# A nanobody against a WGR domain-containing protein, edit by edit

The target is a bacterial WGR domain-containing protein. Nobody measured binding here: the structures and the effects described are all outputs of a structure prediction model.

Target sequence: MAYLEYRDEQSEKFWQINIEGCSHTVTFGRIGTKGQSKTKTFASAEKCEKDAAKLIQSKKAKGYVAPGETPQTKAPAESLLATTLSAA

Starting nanobody, numbered sequentially along the chain: QVQLQESGGGLVQAGGSLRLSCAASGTSSVILNGGWYRQAPGKEREFVAAIDLDGNTNYADSVKGRFTISRDNAKNTVYLQMNSLKPEDTAVYYCAVNVVYLRSGRYKPYWGQGTQVTVSS

Co-folded model of the target and the binder:
């Protein structure tokens, strides 16, 4: 289960995703609340994992981070591609 | 921890072709960005090609039209098809990936150990 947080002067939000076989369940809301959950089912585990990876990437591009993680990127995937591949 | 398995290098005549592969193994990890760099003796490592999760690509000018990067998400693998090879393409080719761990949401970069490509005239 991946758990991410977004914090600024006006917002304290969480987002998490749990993967079980061909389904993932996203839970999100204000930190400290129960939040809302949504489940999506895919034709295969690989398709589920690809979608989960895209959702995580999107949230990280918006400034969500794992607890204790230093923010490494806010950039879209294309920007990360250039930065990641040129950094050595 | 992710491990990268590179393959497909070797010796080839000018005008020939090679296909490099870079497979990421490890529980619950997905390649977000993948690509290739190369380094010839006495030169700095240079960018060759990259692909993101949606399949968008970017190429160095020196390989554009000759090299094609692609991916197979089911195998968590990135491929570099190298056609019309020239002696100037001789280098050690390094796979580079940025992966996400689905269980933590963390991103991590990984470099392969390198694969020699030698193009003889």
């Amino acid at each position: 289960m991946a758990y991410l947080e977004y914090r600024d002067e006006q917002s304290e939000k969480f987002w998490q995703i749990n993967i079980e076989g061909c389904s993932h369940t996203v839970t999100f809301g204000r930190i400290g609340t129960k939040g809302q959950s949504k489940t999506k089912t895919f034709a295969s585990a690989e398709k589920c994992e690809k979608d989960a990876a895209k959702l995580i990437q999107s949230k990280k591009a918006k400034g969500y981070v794992a607890p204790g993680e230093t923010p490494q990127t806010k950039a879209p995937a294309e920007s990360l591609l250039a930065t990641t591949l040129s950094a050595a | 921890q992710v491990q990268l398995q590179e393959s497909g290098g070797g010796l080839v005549q000018a005008g020939g072709s090679l296909r490099l592969s870079c497979a990421a193994s490890g529980t619950s990890s997905v390649i977000l960005n993948g690509g290739w760099y190369r380094q010839a003796p006495g030169k700095e490592r240079e960018f060759v090609a990259a692909i993101d999760l949606d399949g968008n690509t970017n190429y160095a000018d020196s390989v554009k039209g000759r090299f094609t990067i692609s991916r197979d998400n089911a195998k968590n693998t990135v491929y570099l098809q190298m056609n019309s090879l020239k002696p100037e393409d001789t280098a050690v080719y390094y796979c580079a990936v940025n992966v996400v761990y689905l269980r933590s949401g963390r991103y991590k970069p990984y470099w392969g150990q390198g694969t020699q490509v030698t193009v003889s005239s």

## R106F

R106 sat in CDR3, where its side chain hydrogen-bonded to the backbone of the target's P67 and packed on the target's E69. The edit replaced this long, charged residue with an aromatic one.

Think of R106F as an upgrade to binding, as far as the model can tell. It became the new template. F106 packed on A66, G68 and E69, and the neighboring Y107 gained a backbone hydrogen bond to E69. A likely reason is that a flat, nonpolar ring covers A66 and G68 better than a charged chain.

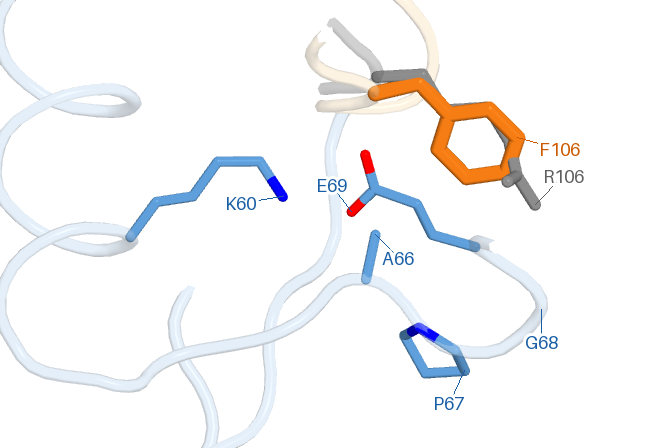
Close-up of R106F, with the old side chain in gray, the new one in orange and target residues K60, A66, P67, G68 and E69 in blue. Here and below, any dashes link polar atoms that lie close in one sampled model; only those that persist from model to model count as bonds in the text.

## T57S / L102T / F106R / Y107G

This design combined four edits. In CDR2, T57 had no steady contact with the target. In CDR3, L102 packed on I19, E49, A52 and A53, F106 covered A66, G68 and E69, and Y107 packed on K60 and E78 while its backbone hydrogen-bonded to E69 and Q72.

Against the running best, this combination was predicted to be a far poorer binder, so the template stayed. The model could not settle on a binding pose, which leaves no new contacts to read. Losing two large nonpolar or aromatic side chains at L102 and Y107 may have contributed, but the edits cannot be separated.

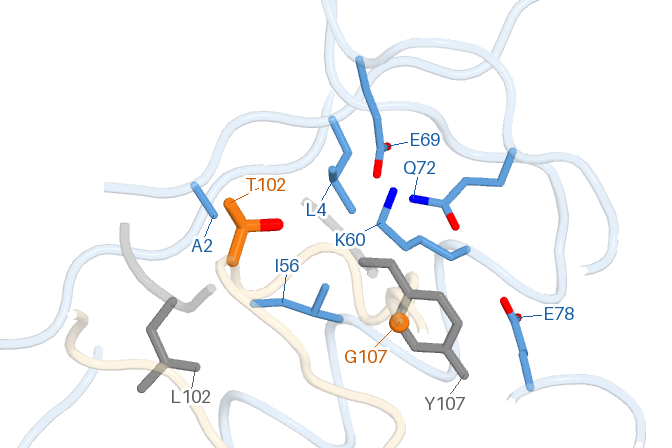
Close-up of L102T and Y107G, laid onto the earlier design's pose, with target residues A2, L4, I56, K60, E69, Q72 and E78.

## R103V

R103, in CDR3, made only glancing contact with the target's M1 and A2. The edit exchanged its long, positively charged side chain for a short, nonpolar one.

The R103V variant was thought to leave this binder less able to bind the target, and it was not carried forward. Oddly, V103 gained backbone-to-backbone hydrogen bonding with M1 and A2. The contacts therefore do not explain the predicted loss.

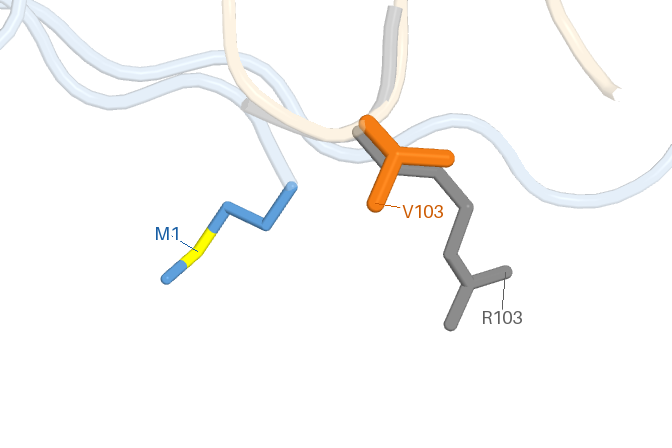
Close-up of R103V, with target residue M1.

## V30T

V30, in CDR1, packed on the target's A53. Threonine is close to valine in size but carries a polar hydroxyl group, so this edit mostly tested polarity.

Think of V30T as a severe downgrade to binding, by the model's estimate. The template was kept. No reliable placement emerged for T30, so its contacts are unknown. The probable problem is that a polar group suits the small, nonpolar A53 less well than valine does.

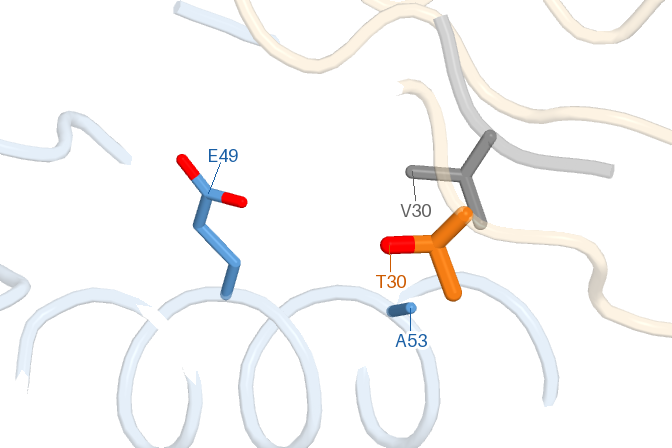
Close-up of V30T, with target residues E49 and A53.

## N98D / S104T

Both edits fell in CDR3. The N98 side chain hydrogen-bonded to the backbone of the target's E78 and packed on that residue. S104 only grazed A2, Y3 and A66.

Against the running best, N98D/S104T was predicted to leave the nanobody a better binder, and both edits entered the template. D98 hydrogen-bonded to S79 and to the backbone of L80 and L81, and packed on S79 and L80. T104 kept the same slight contacts as before. Elsewhere, Y37 gained a hydrogen bond to the backbone of L80 and packing on L81, and N58 packed on A88. Aspartate's negative charge probably strengthened the polar contacts around S79, though this pair alone cannot rule out a share for S104T.

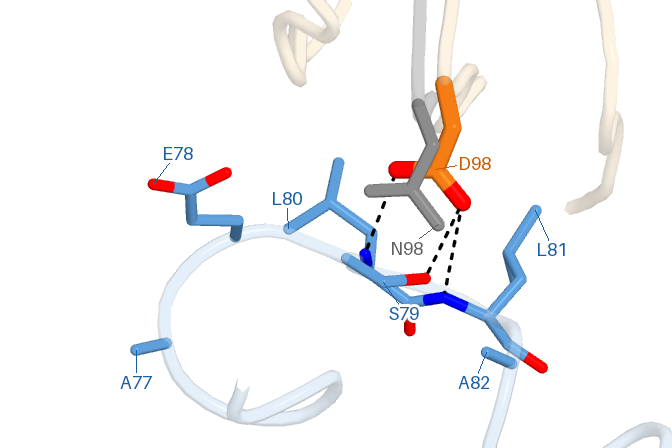
Close-up of N98D, with target residues A77, E78, S79, L80, L81 and A82.

## I51W

I51, in CDR2, just reached the target's L85. The edit put the largest natural side chain in its place.

The I51W variant was thought to leave this binder far less able to bind the target, and the template did not change. W51 merely brushed L81. Meanwhile N33 and A50 lost their packing on L85, and N58 lost its packing on A88. Tryptophan's bulk probably disturbed the neighboring contacts without making useful ones of its own.

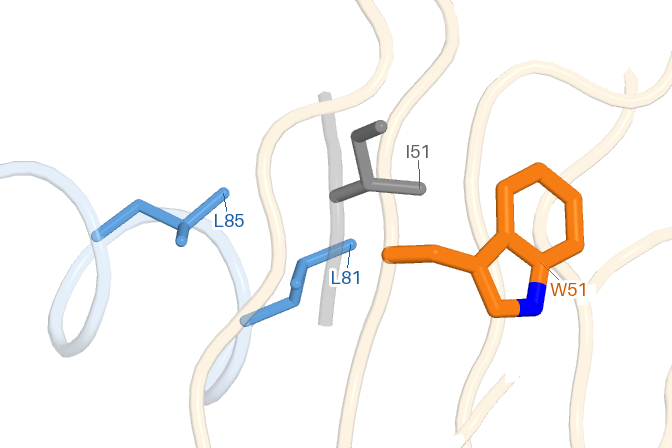
Close-up of I51W, with target residues L81 and L85.

## A50V / T104V

A50, in CDR2, packed on the target's L85, while T104, in CDR3, lightly touched A2, Y3 and A66. Both became valine, which made position 50 larger and position 104 less polar.

Think of A50V/T104V as a major downgrade to binding, again only as a prediction. Neither edit was kept. V50 packed on L81 instead of L85, and V104 kept faint contact with A2 and A66. The design also lost Y37's hydrogen bond to the backbone of L80, N58's packing on A88 and A96's packing on L80. Extra bulk at position 50 is a plausible cause, but T104V came with it.

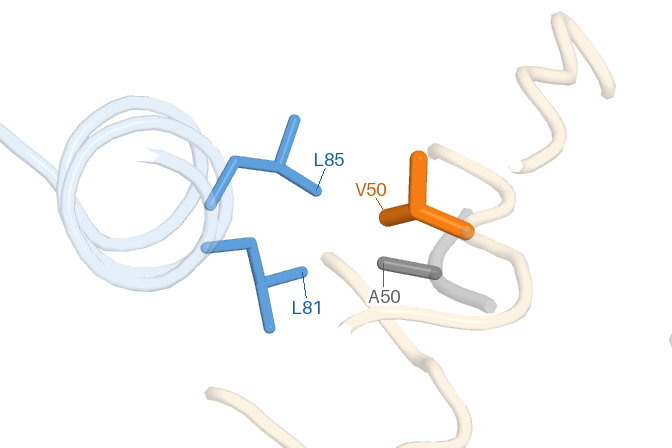
Close-up of A50V, with target residues L81 and L85.

## L32F / N56Q / Y107F / Y110R

L32, in CDR1, packed on the target's A53. N56, in CDR2, barely met L85. In CDR3, Y107 packed on K60 and made its backbone hydrogen bond to E69, and Y110 lay at the edge of L80.

Against the running best, this four-edit design was predicted to be a better binder, and all four edits joined the template. F32 packed on A53, K54 and Q57. F107 packed on Q57 and S79 and kept the backbone hydrogen bond to E69. Q56 and R110 made the same marginal contacts as their predecessors. D54 added a salt bridge with K50 and V100 packed on Q57, although D98 lost its packing on L80. The broader ring at position 32 may have helped by covering more of the target, but the edits were not tested singly.

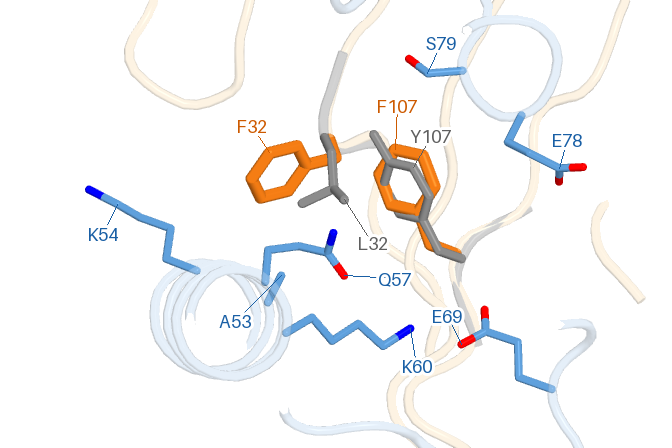
Close-up of Y107F and L32F, with target residues A53, K54, Q57, K60, E69, E78 and S79.

## F106R / F107L

These adjacent CDR3 edits removed two aromatic rings. F106 packed on the target's A66, G68 and E69. F107 packed on Q57 and S79, with a backbone hydrogen bond to E69.

The F106R/F107L variant was thought to leave this binder less able to bind the target, so the template held. R106 formed a salt bridge with E69 but no longer packed on A66 or G68. L107 still packed on Q57 and S79 but lost the backbone hydrogen bond. G105 gained a backbone hydrogen bond to Q57, while D54 lost its salt bridge with K50, V100 its packing on I56 and L102 its packing on A52. The new charge pairing apparently did not repay the lost nonpolar cover.

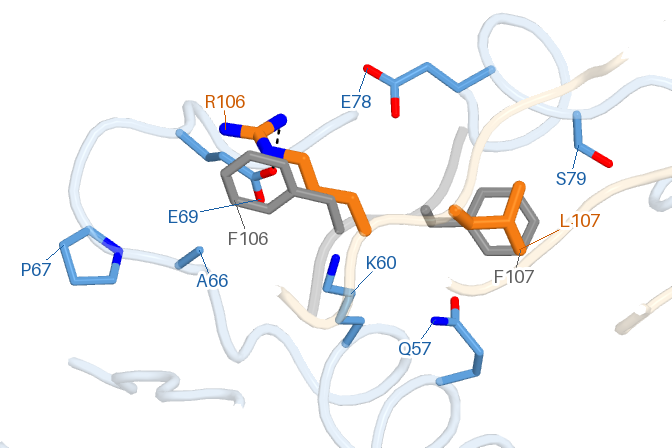
Close-up of F107L and F106R, with target residues Q57, K60, A66, P67, E69, E78 and S79.

## V30I / R103S / F107L / P109Y

V30, in CDR1, now packed on the target's E49 and A53. The other three edits were in CDR3: R103 skimmed M1 and A2, F107 packed on Q57 and S79 and hydrogen-bonded to E69 through its backbone, and P109 packed on L80.

Think of this combination as a large downgrade to binding in the model's view. None of it was carried forward. I30 kept only A53, S103 still skimmed M1 and A2, and L107 kept its backbone hydrogen bond but not its packing. Y109 turned to Q72, with packing and a backbone hydrogen bond. Y37 gained packing on L80, and V100 lost Q57. Leucine's lack of an aromatic ring may have mattered at position 107, but no single edit can be blamed.

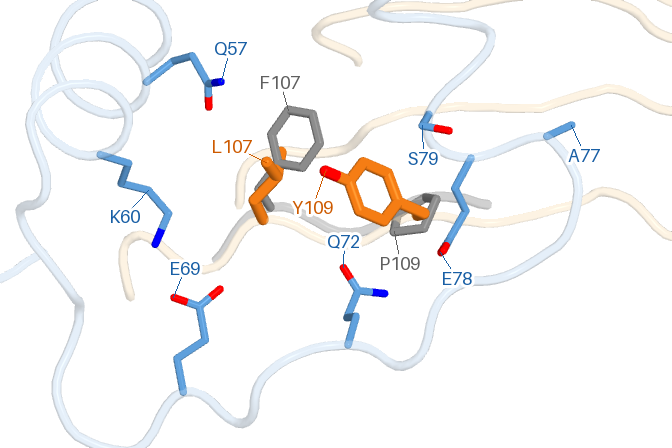
Close-up of F107L and P109Y, with target residues Q57, K60, E69, Q72, A77, E78 and S79.

## D98N / F106I

D98, in CDR3, hydrogen-bonded to the target's S79 and to the backbone of L80, and also packed on S79. F106 packed on A66, G68 and E69. One edit removed a negative charge, the other an aromatic ring.

Against the running best, D98N/F106I was predicted to leave a far poorer binder, and the template remained in place. With no dependable pose, the new contacts cannot be described. Either loss could be responsible on this evidence.

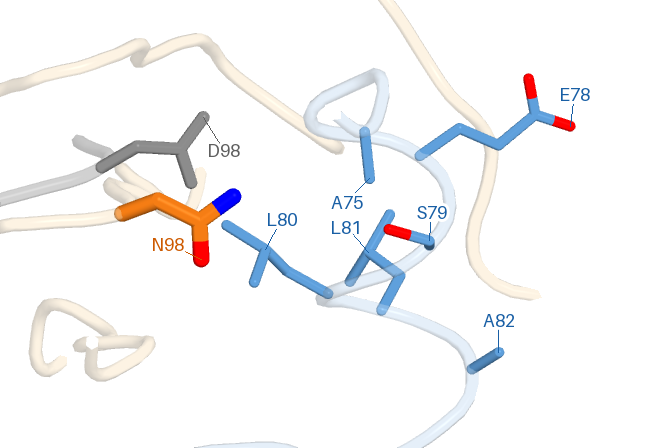
Close-up of D98N, with target residues A75, E78, S79, L80, L81 and A82.

## D98N

This design made the D98 edit alone, with F106 left intact. Asparagine is nearly the same size as aspartate but has no charge, so the comparison is a clean one.

The D98N variant was thought to leave this binder far less able to bind the target, and D98 was retained. N98 lost every hydrogen bond to S79 and L80 and only touched L81 lightly. Y37 gained packing on L80 and F107 on K60, while V100 lost Q57. The negative charge thus seems important for holding this part of the target.

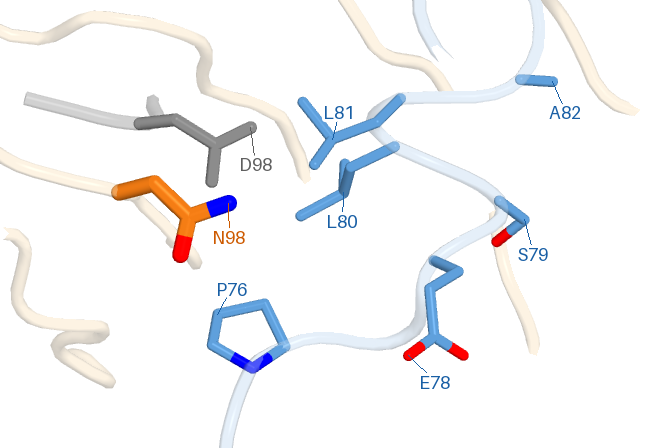
Close-up of D98N, with target residues P76, E78, S79, L80, L81 and A82.

## L53V / L102H

L53, in CDR2, packed on the target's K50 and K54. L102, in CDR3, packed on I19, E49, A52 and A53. The edits shortened the first side chain and made the second polar.

Think of L53V/L102H as a steep downgrade to binding, on the model's reckoning. The template was unchanged. The predicted complex was too uncertain to show what either new residue touched. Histidine's polarity may fit poorly against I19, A52 and A53, though L53V could share the blame.

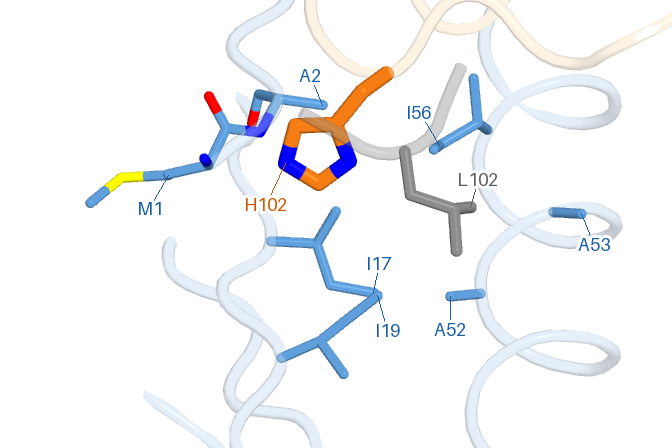
Close-up of L102H, laid onto the earlier design's pose, with target residues M1, A2, I17, I19, A52, A53 and I56.

## L53F / G105F

L53 again packed on the target's K50 and K54. G105, in CDR3, has no side chain and made a backbone hydrogen bond to K60. Both positions received a bulky phenylalanine.

Against the running best, L53F/G105F was predicted to be a far poorer binder, and neither edit was adopted. The model gave no trustworthy arrangement of the new residues. A large ring at position 105 may have left too little room for the backbone contact, but the effect of L53F was not isolated.

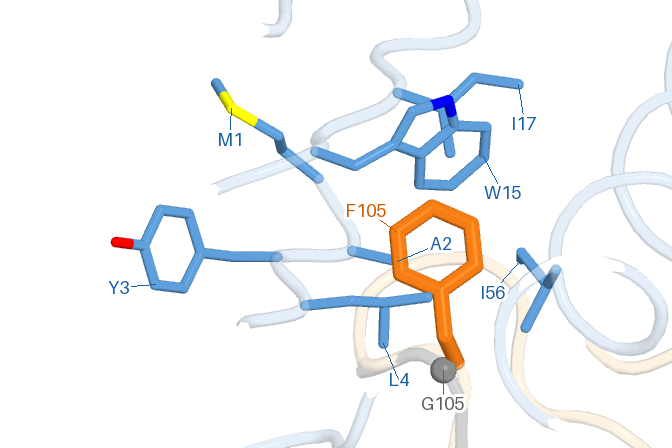
Close-up of G105F, laid onto the earlier design's pose, with target residues M1, A2, Y3, L4, W15, I17 and I56.

## T57L / A96S / R103G / P109R

T57, in CDR2, barely reached the target's A88. In CDR3, A96 and P109 both packed on L80, and R103 had its usual weak contact with M1 and A2.

The four-edit variant was thought to leave this binder far less able to bind the target, so the template carried on. Its binding pose was unresolved. Placing polar serine and charged arginine near the nonpolar L80 is a reasonable suspect, but the four edits remain entangled.

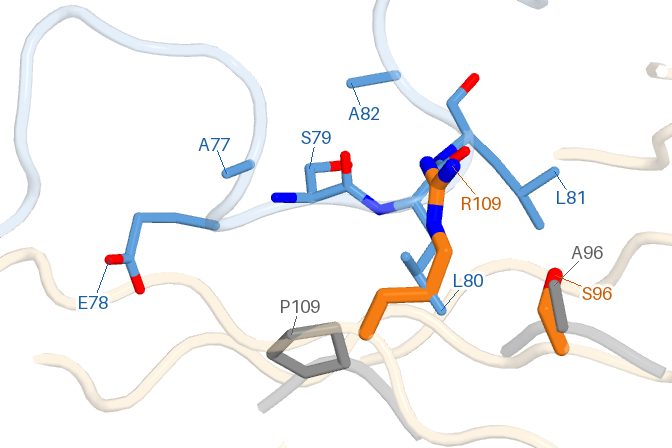
Close-up of P109R and A96S, laid onto the earlier design's pose, with target residues A77, E78, S79, L80, L81 and A82.

## F32Y / L102S / F107Y / R110V

F32, in CDR1, packed on the target's A53, K54 and Q57. In CDR3, L102 packed on I19, E49, A52 and A53, F107 packed on Q57 and S79 with its backbone hydrogen bond to E69, and R110 hardly met L80.

Think of this combination as a pronounced downgrade to binding, if the prediction holds. All four edits were dropped. Once more the model found no pose firm enough to interpret. Small, polar serine probably could not replace leucine's nonpolar cover at position 102, though the other edits may also have contributed.

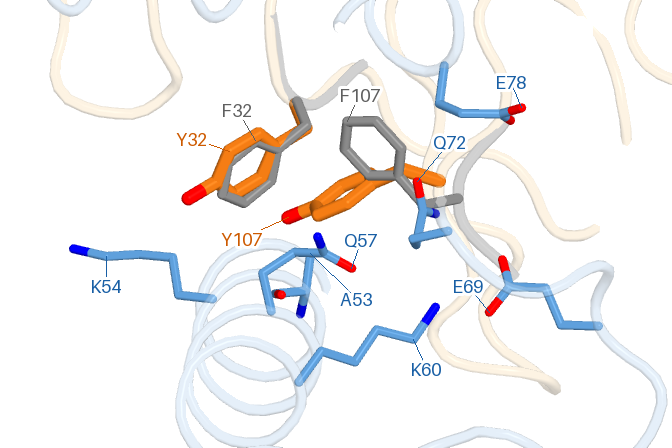
Close-up of F107Y and F32Y, laid onto the earlier design's pose, with target residues A53, K54, Q57, K60, E69, Q72 and E78.

## A96I / D98E / V100I / F106Y

All four edits were in CDR3 and kept the general character of each side chain. A96 packed on the target's L80, D98 held S79 and the backbone of L80, V100 packed on A53, I56 and Q57, and F106 packed on A66, G68 and E69.

Against the running best, this design was predicted to be a far poorer binder, and the template was kept. I96 still packed on L80. E98 hydrogen-bonded to S79 and the backbone of L81, and packed on both residues. I100 lost Q57, Y106 kept only E69, and F107 lost its backbone hydrogen bond to E69. Small increases in size may have upset a close fit, but the contacts do not single out one edit.

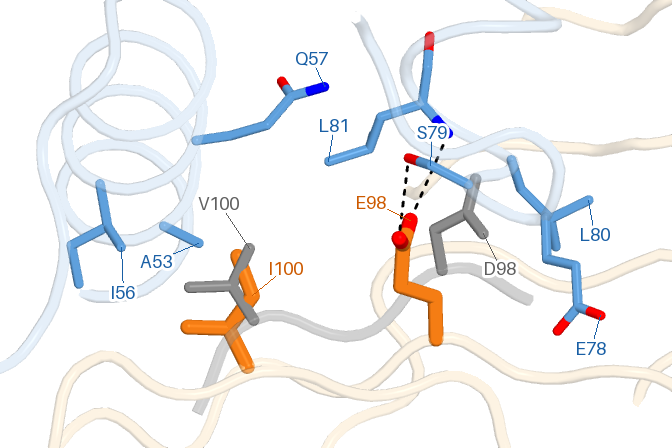
Close-up of D98E and V100I, with target residues A53, I56, Q57, E78, S79, L80 and L81.

## The best design

The best design overall was the one that introduced L32F/N56Q/Y107F/Y110R on top of R106F and N98D/S104T. It was predicted to bind far better than the starting nanobody.

Final nanobody sequence: QVQLQESGGGLVQAGGSLRLSCAASGTSSVIFNGGWYRQAPGKEREFVAAIDLDGQTNYADSVKGRFTISRDNAKNTVYLQMNSLKPEDTAVYYCAVDVVYLRTGFFKPRWGQGTQVTVSS

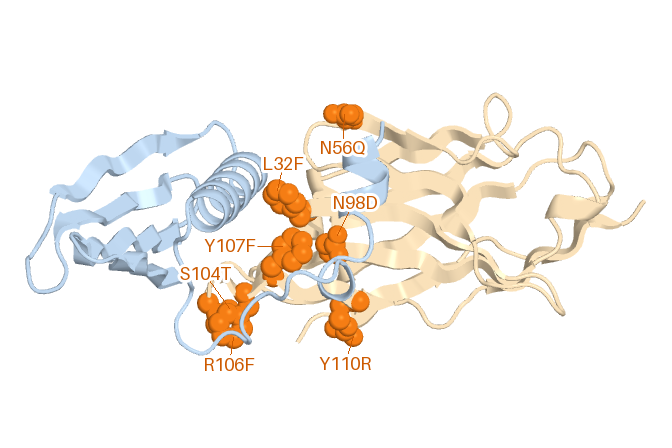
The whole final complex, with the target in pale blue, the binder in pale orange and the side chains that differ from the start as orange spheres.

## What this target wants from a binder

The predictions favor a negative charge at binder position 98, facing the target's S79 and L80. This is the best-supported lesson, because D98N was harmful alone. Aspartate is the safest choice, since glutamate appeared only in a poorer combination.

They also favor nonpolar cover over the target's A53 and its surroundings. V30 should stay nonpolar, as V30T failed alone. L102 is best left as leucine: threonine, histidine and serine all appeared in far poorer designs, though never by themselves. Phenylalanine at position 32 looks useful but was not isolated.

Near A66, G68 and E69, an aromatic residue at position 106 is favored over arginine, and phenylalanine has the clearest support. Position 107 also seems to suit phenylalanine, with the evidence again coming from combinations.

Near L81 and L85, bulk is the thing to avoid. I51W was harmful alone, and A50V is suspect. Keeping G105 and P109 is prudent, though neither was tested singly. R103 is worth keeping too, even though its contacts do not show why.